Client: The target is a DUF3870 domain-containing protein from Brevibacillus: MSRSNSLVMTAGFAEFPKDTSLHEVYRMIGCVMIVDKETETIHDISFTFVMELSNQFLANLLRGVSLRNGLDEVRKRLKESIKVPGVGAIQYAIQQAYDRYCELK

The starting nanobody is: QVQLQESGGGLVQAGGSLRLSCAASGTTFRILAMGWYRQAPGKEREFVATILINGRTIYADSVKGRFTISRDNAKNTVYLQMNSLKPEDTAVYYCAVITIGGKLQWYWGQGTQVTVSS

Modelled complex:
């Protein structure tokens, strides 16, 4: 069958922890995640309200990651590569996008 | 609440071009993404293209190289330039907008018909 439209777009967001520099500067982080539902992988992902370098790093870290075991691999990669207090907000925004994807498939 | 006004659809011969527009008004929240979906008769609504607030664009494989999405942030308007149109592109095209405020909200246009004749 044609694979021409296997993509599903989802989104999520989270507020950074109060009393952090990230909250003071950005307040929140937004996430748009495009999932290929046939392979169950992150086709593309992008983050908003953060510096472009951080967005590119996060997108490159997560593109192609399998969602067959939920967000286990995503959490592992974030934990290993992101050593800043805001990682929880990043994880939560991705969790919201993932939950929406599960509702839509 | 966000109101979406689509325009630019119509009838065109195969190989032709159309440009769709979608203007978002009444928004008091940040627009996270603007994009297009389409639905042919008897088929599920399918993703076509999106442009994110940071300018990144994403396309369905079936339209890559033929369609170009762009935006005018001053007008909160997204455009879809559709070139090299094929009969299989015939569908109702829906504008979709995602806003972020206290929560994520999806808004959909009423749809505009694109018909590509062979």
């Amino acid at each position: 069958m044609s694979r021409s439209n296997s993509l599903v777009m989802t989104a999520g967001f989270a507020e950074f922890p109060k009393d952090t520099s990230l909250h003071e500067v950005y307040r929140m982080i937004g996430c748009v995640m495009i999932v290929d539902k046939e392979t169950e992988t992150i086709h593309d992902i992008s983050f908003t309200f953060v510096m472009e370098l951080s967005n590119q790093f996060l997108a490159n870290l997560l593109r192609g990651v399998s969602l067959r075991n939920g967000l286990d691999e995503v959490r592992k990669r974030l934990k290993e590569s992101i050593k800043v207090p805001g990682v929880g907000a990043i994880q939560y925004a991705i969790q919201q996008a993932y939950d929406r994807y599960c509702e839509l498939k | 609440q966000v109101q979406l006004q689509e325009s630019g659809g119509g009838l065109v011969q195969a190989g032709g071009s159309l440009r769709l527009s979608c203007a978002a008004s009444g928004t008091t929240f940040r627009i996270l993404a603007m994009g297009w979906y389409r639905q042919a008769p008897g088929k599920e609504r399918e993703f076509v293209a999106t442009i994110l607030i940071n300018g990144r664009t994403i396309y369905a494989d079936s339209v890559k190289g033929r369609f170009t999405i762009s935006r005018d942030n001053a007008k909160n308007t997204v455009y879809l330039q559709m070139n090299s149109l094929k009969p299989e592109d015939t569908a109702v095209y829906y504008c979709a907008v995602i806003t972020i405020g206290g929560k994520l909200q999806w808004y959909w246009g009423q749809g505009t018909q694109v018909t590509v004749s062979s």

Consultant: All structures and binding effects here are computed, not measured.

Client: Numbering sequentially along each chain, the first trial changes binder Asn54 to Thr and Arg56 to Leu. Is predicted affinity enhanced?

Consultant: No, diminished, with no reliable pose. In the starting CDR2 loop, Asn54 hydrogen-bonds to target Ser46, and Arg56 forms a salt bridge with target Asp44. Shorter Thr and nonpolar Leu may suit these polar partners poorly. The start remains the incumbent.

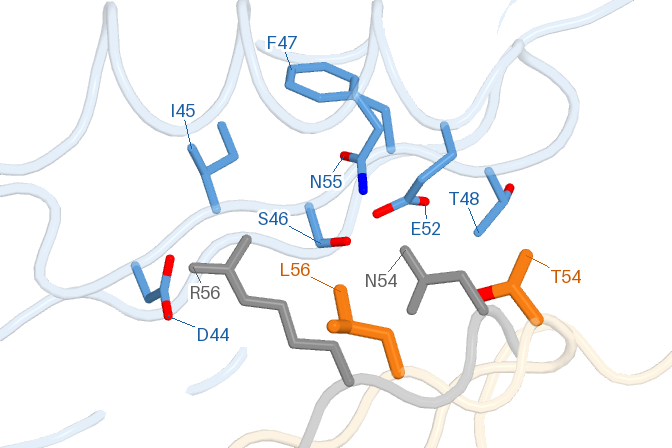
Asn54 to Thr and Arg56 to Leu near target Asp44 and Ser46, with old side chains gray, new ones orange and target residues blue. Dashes in these pictures mark polar contacts in a single prediction; the text goes by what most predictions agree on, which may be fewer bonds.

Client: Are Arg56 to Asn and Gly102 to Asp an upgrade or a downgrade?

Consultant: A predicted upgrade, and both carry forward. Asn56 trades the salt bridge for a hydrogen bond to the backbone of target Phe47, and removes a positive charge near target Arg63, which may help. In CDR3, Gly102 grazes target Phe13, while Asp102 has no steady partner. Neither change earns the credit alone.

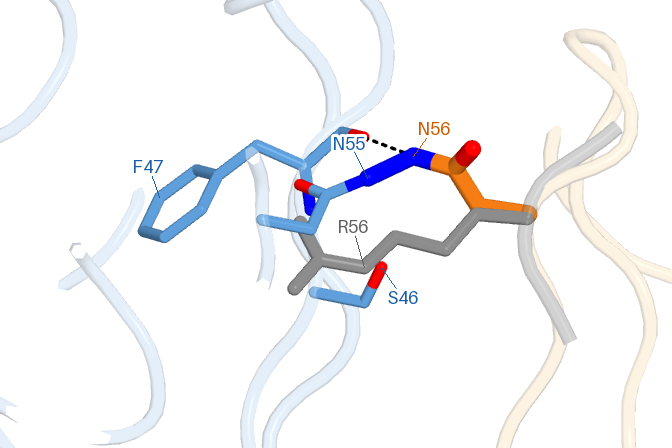
Arg56 to Asn near target Ser46 and Phe47, with the old binder laid onto the new pose.

Client: Does Leu52 to Arg improve binding?

Consultant: No, a large predicted regression, without a credible pose. Leu52 in CDR2 rests against target Val32, Ser46, Phe47 and Thr48. A long, charged side chain is probably hard to bury against these strands.

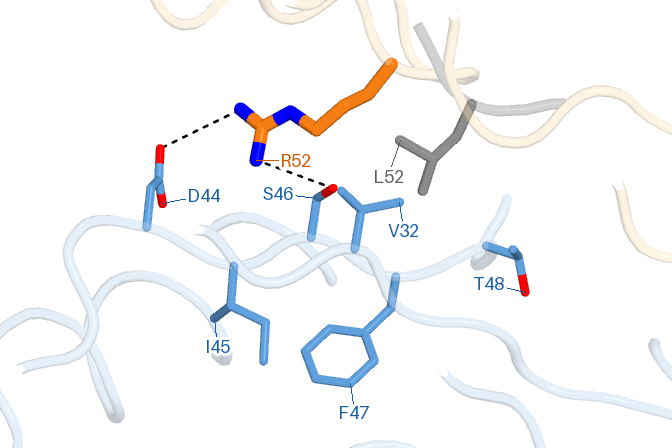
Leu52 to Arg near target Val32, Ser46 and Thr48.

Client: Would Ile53 to Val, Ile58 to Val, Ile98 to Leu and Leu104 to Ser be preferred?

Consultant: No, the incumbent is predicted to bind far better, and the variant's placement is uncertain. Binder Ile53 only brushes target Thr48, but Ile58 covers target Val32 and Ile34, Ile98 meets target Ala11, and Leu104 lies over target Ala11 and Gly12. Trimming nonpolar surface may loosen the fit, though no single change can be blamed.

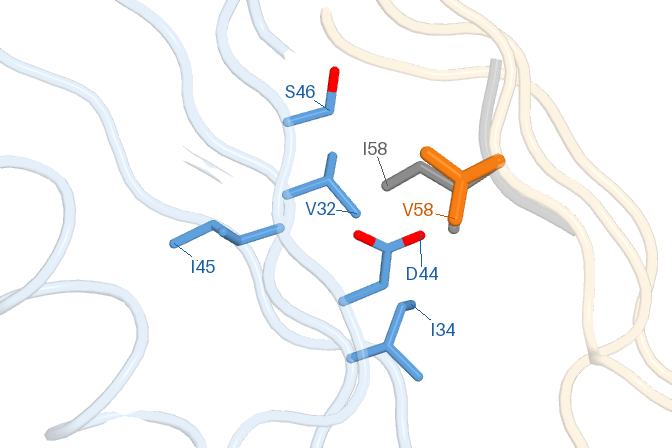
Ile58 to Val near target Val32 and Ile34, with the variant laid onto the earlier pose.

Client: Is Arg30 to His an upgrade?

Consultant: No, a sideways move in the predictions, so Arg30 stays. This CDR1 residue leans on target Met28, whereas His finds no lasting contact. Other contacts come and go, and the one with Met28 appears dispensable.

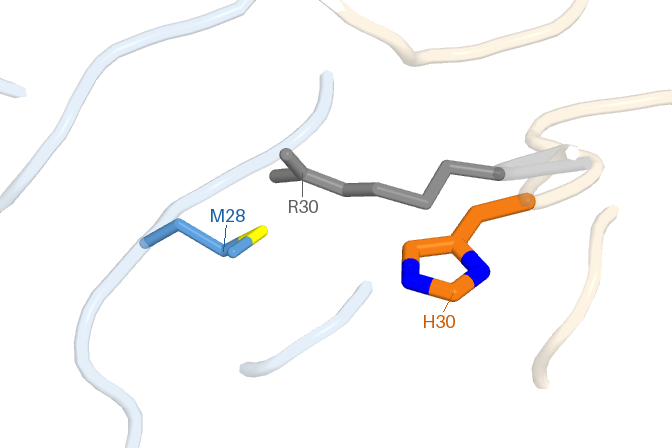
Arg30 to His beside target Met28.

Client: Do Leu32 to Trp and Ile98 to Thr make the binder stickier?

Consultant: No, far less sticky by prediction, with no settled pose. Leu32 in CDR1 sits on target Gly30, and Ile98 in CDR3 on target Ala11. Trp may be too bulky, or Thr too small and polar.

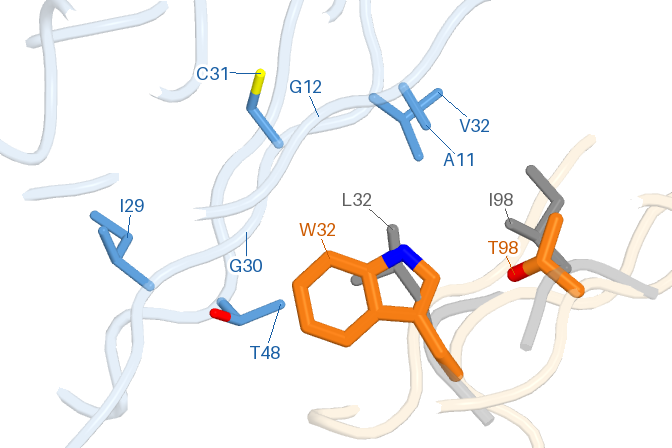
Leu32 to Trp and Ile98 to Thr near target Ala11 and Gly30.

Client: Do Leu32 to Asp and Gly101 to Asp enhance affinity?

Consultant: No, predicted affinity is greatly diminished, and no dependable complex emerges. Binder Gly101 has no steady contact to lose. Asp32 would put a charge where Leu covers target Gly30, plausibly a costly burial, although Asp101 could also disturb CDR3.

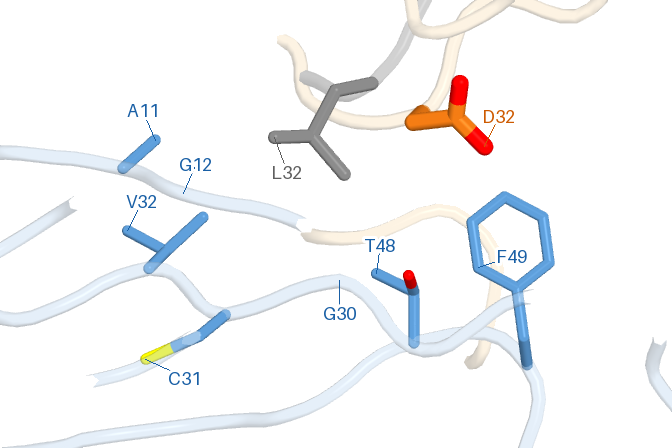
Leu32 to Asp near target Gly30, Cys31 and Val32.

Client: Is Ile53 to Asp an upgrade or a downgrade?

Consultant: A predicted upgrade, giving a new incumbent. Ile53 hardly reaches target Thr48, while Asp53 nestles against target Thr48 and Phe49. Nearby, binder Asn56 gains hydrogen bonds to target Ser46 and Glu52. A small polar residue may let CDR2 settle better along this edge.

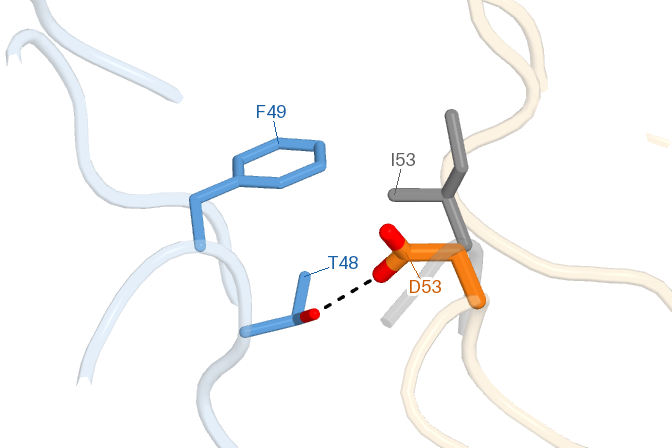
Ile53 to Asp beside target Thr48 and Phe49.

Client: Do Ile98 to Trp and Ile100 to Phe improve binding?

Consultant: No, a large predicted regression. Binder Trp98 keeps target Ala11 but loses Met9, while Phe100 adds target Met28 to the existing Phe13 and Phe49. Framework Glu46 loses its hydrogen bond to target Asn5. The larger rings may shift the binder's seating.

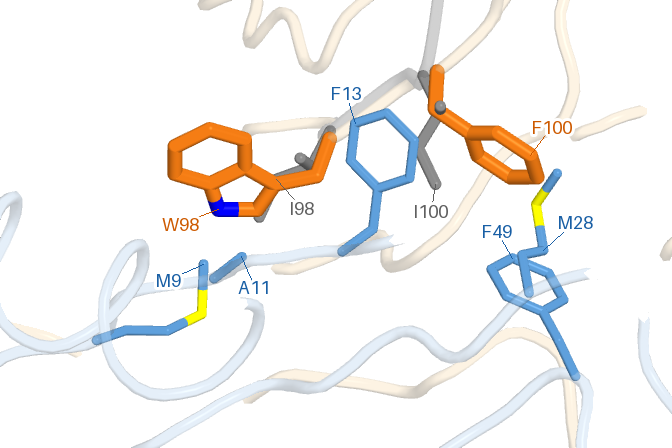
Ile98 to Trp and Ile100 to Phe near target Met9, Ala11, Phe13 and Phe49.

Client: Would Leu32 to Phe, Thr50 to Arg, Ile58 to Gly and Tyr59 to Arg be preferred?

Consultant: No, the incumbent is predicted to bind far better, and the variant has no convincing pose. Binder Leu32 touches target Gly30, and Tyr59 skims target His43. More telling, perhaps, Arg50 brings charge to where Thr meets target Met9, and Gly58 removes the side chain covering target Ile34. The individual effects remain unresolved.

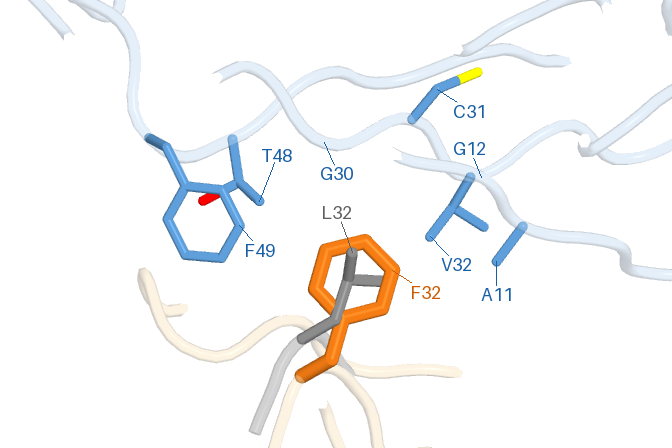
Leu32 to Phe near target Gly30, Thr48 and Phe49.

Client: Are Leu32 to Asn and Leu104 to Glu an upgrade?

Consultant: No, a steep predicted downgrade, with no trustworthy pose. Binder Leu32 covers target Gly30, and Leu104 covers target Ala11, Gly12 and Phe13. These largely nonpolar patches probably offer polar replacements little in return for shedding water.

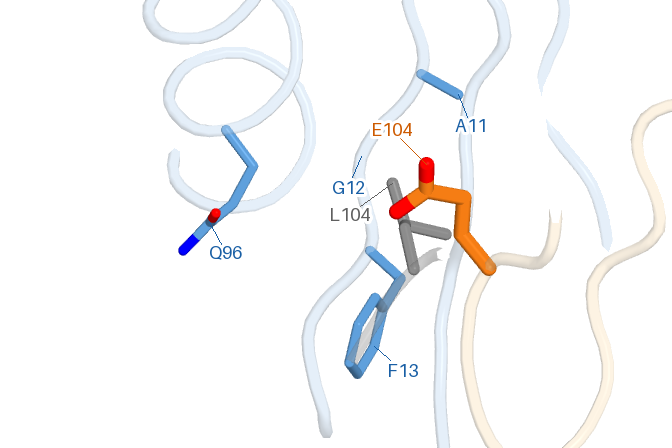
Leu104 to Glu near target Ala11, Gly12 and Phe13.

Client: Do Phe29 to Tyr, Leu32 to Phe, Ile58 to Leu and Ile100 to Leu make it stickier?

Consultant: Yes, stickier by prediction, and all carry forward. Binder Phe32 extends beyond target Gly30 to Cys31, Thr48 and Phe49; glycine's missing side chain may leave room for the ring. Leu58 adds target Val32, Leu100 keeps target Phe13 and Phe49, and position 29 still has no steady contact. Framework Phe47 gains a backbone hydrogen bond with target Leu7. The credit is shared, but Phe32's earlier setback probably came from its companions.

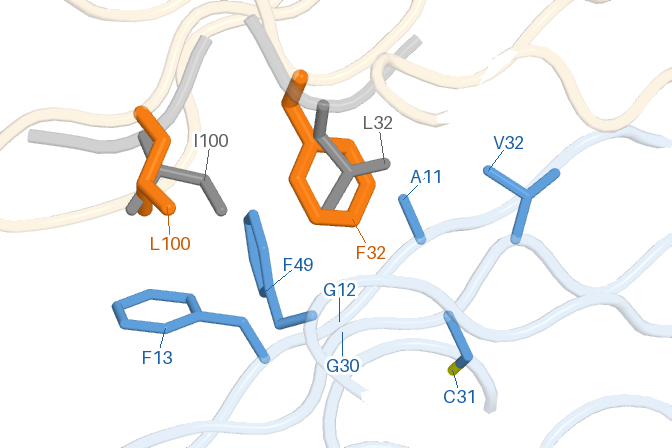
Leu32 to Phe and Ile100 to Leu near target Phe13, Gly30, Cys31 and Phe49.

Client: Does Ala33 to Phe enhance affinity?

Consultant: No, predicted affinity is sharply diminished. Ala33 in CDR1 just grazes target Met9 and Val32. Phe33 reaches widely, including target Ala11, Phe13, Gly30 and Cys31, but binder Phe32 loses its hold on those last two. The rings seem to compete for space, so added contacts need not help.

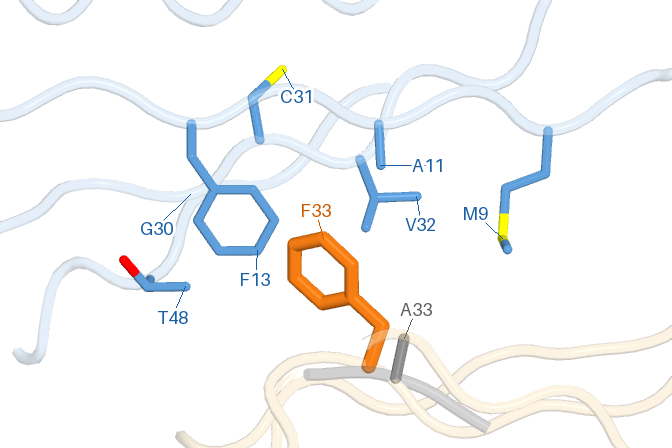
Ala33 to Phe near target Ala11, Gly30 and Cys31.

Client: Are Thr50 to Tyr, Leu52 to Trp, Asp53 to Lys and Leu104 to Val an upgrade or a downgrade?

Consultant: A large predicted downgrade, with no clear docking position. Binder Thr50 and Leu52 already meet target Met9 and Val32, respectively, so big rings may crowd them. Lys53 replaces an Asp that now hydrogen-bonds to target Thr48, and Val104 offers less reach over target Ala11 to Phe13. Any could contribute.

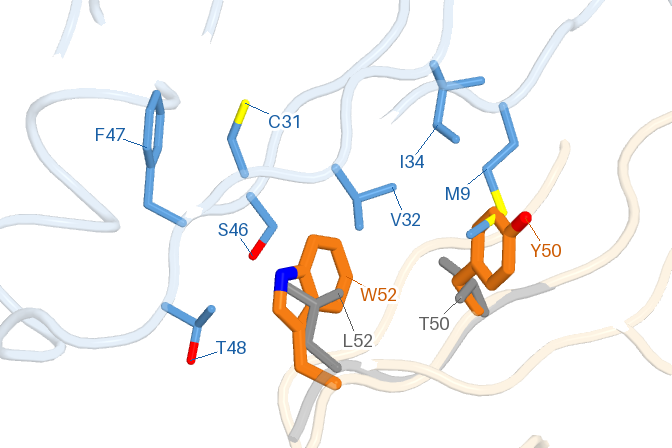
Thr50 to Tyr and Leu52 to Trp near target Met9 and Val32, with the variant laid onto the earlier pose.

Client: Do Phe32 to Tyr and Thr50 to Ser improve binding?

Consultant: No, a large predicted regression. Binder Tyr32 retains the ring's contacts and adds hydrogen bonds to the backbone of target Gly12 and Cys31. However, Ser50 only skims target Met9, and binder Phe47 loses its backbone bond with target Leu7. Losing Thr's methyl group or burying Tyr's hydroxyl may outweigh the new bonds.

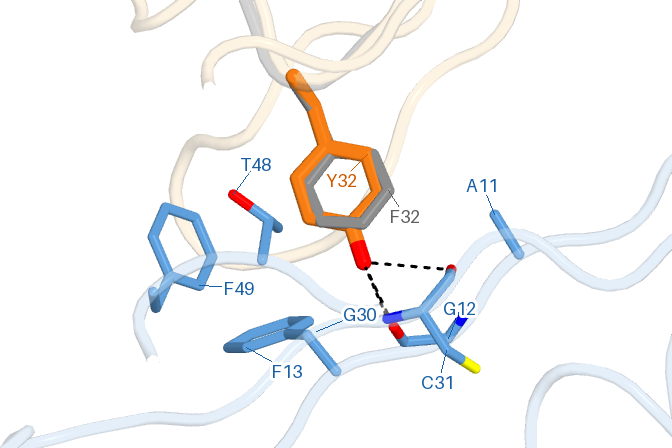
Phe32 to Tyr near target Gly12 and Cys31.

Client: Would Phe32 to Gly and Leu58 to Phe be preferred?

Consultant: No, the incumbent is predicted to bind far better, and the variant cannot be placed reliably. Gly32 removes the ring spanning target Gly30 to Phe49 across neighboring strands. Phe58 may also overfill the space Leu occupies against target Val32 and Ile34.

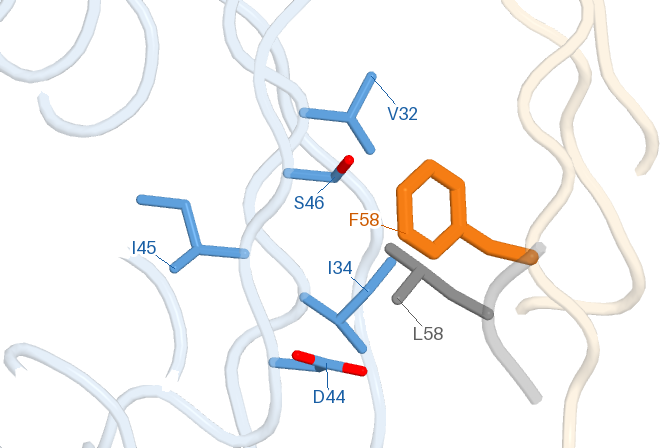
Leu58 to Phe near target Val32 and Ile34.

Client: Are Asp53 to Asn and Leu104 to Phe an upgrade?

Consultant: No, a large predicted downgrade. Binder Asn53 loses the hydrogen bond to target Thr48, while Phe104 meets the same target residues as Leu. The backbone bond with target Leu7 disappears, but other hydrogen bonds form, so the contacts don't fully explain the drop.

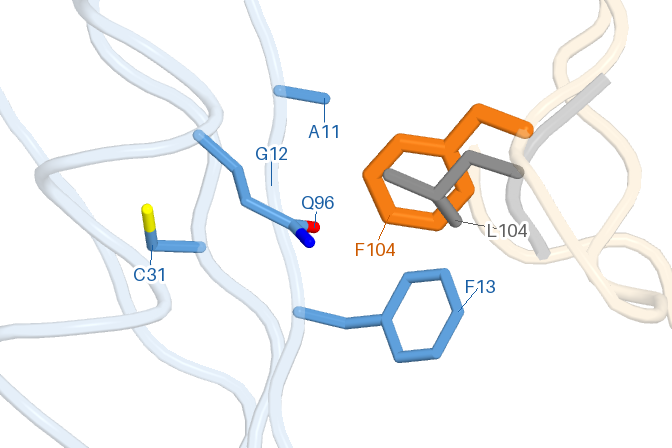
Leu104 to Phe near target Ala11, Gly12 and Phe13.

Client: Do Leu52 to Arg and Asn56 to Thr make it stickier?

Consultant: No, far less sticky by prediction, with no well-defined pose. Arg52, already damaging alone, again replaces the Leu against target Val32. Thr56 may also be too short to maintain Asn's hydrogen bonds to target Ser46 and Glu52.

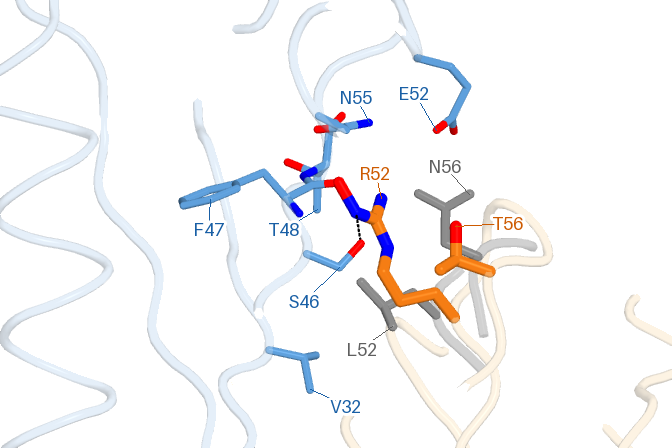
Leu52 to Arg and Asn56 to Thr near target Val32, Ser46 and Glu52.

Client: Do Thr50 to Asn, Asn56 to Gly, Tyr59 to Phe and Lys103 to Arg enhance affinity?

Consultant: No, predicted affinity is greatly diminished, and the pose is uncertain. Binder Tyr59 and Lys103 only brush target His43 and Phe13, respectively. Likelier causes are Asn50, more polar against target Met9, and Gly56, with no side chain to bond to target Ser46 and Glu52.

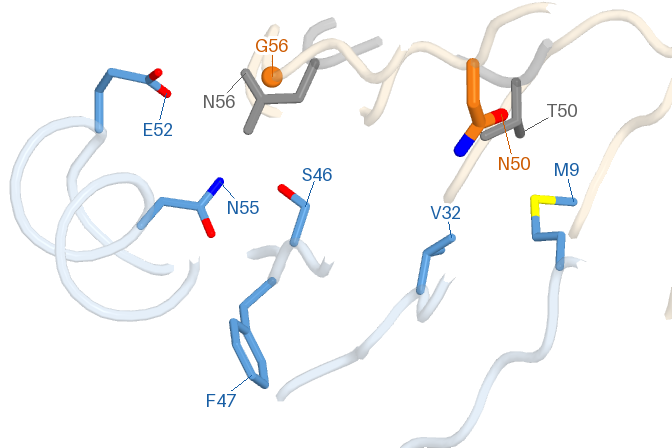
Thr50 to Asn and Asn56 to Gly near target Met9, Ser46 and Glu52.

Client: Which design is best overall?

Consultant: The incumbent from the twelfth trial, predicted to bind far better than the start, with a confidently modelled interface. It carries Phe29 to Tyr, Leu32 to Phe, Ile53 to Asp, Arg56 to Asn, Ile58 to Leu, Ile100 to Leu and Gly102 to Asp.

Its sequence is: QVQLQESGGGLVQAGGSLRLSCAASGTTYRIFAMGWYRQAPGKEREFVATILDNGNTLYADSVKGRFTISRDNAKNTVYLQMNSLKPEDTAVYYCAVITLGDKLQWYWGQGTQVTVSS

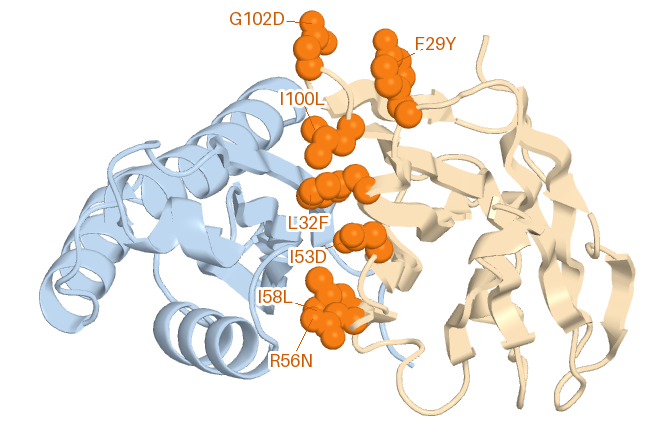
The final complex, with the target pale blue, the binder pale orange and side chains that differ from the start as orange spheres.

Client: What does this target want from a binder?

Consultant: The predictions favor closely fitted nonpolar cover over the target's strands: binder Phe32 on Gly30 and Phe49, Leu52 and Leu58 around Val32, and Leu100 and Leu104 around Phe13. Target Met9 is covered by binder Tyr37, Phe47, Thr50 and Trp106. Along the edge, they favor compact polar groups, with binder Asp53 and Asn54 bonding to target Thr48, and Asn56 to target Ser46 and Glu52.

They argue most directly against Arg at binder position 52 and a bulky ring at 33. Less certainly, because the changes came in groups, they disfavor replacing Thr50 or Ile98, stripping side chains from 32, 56 or 58, and making 32 or 104 polar.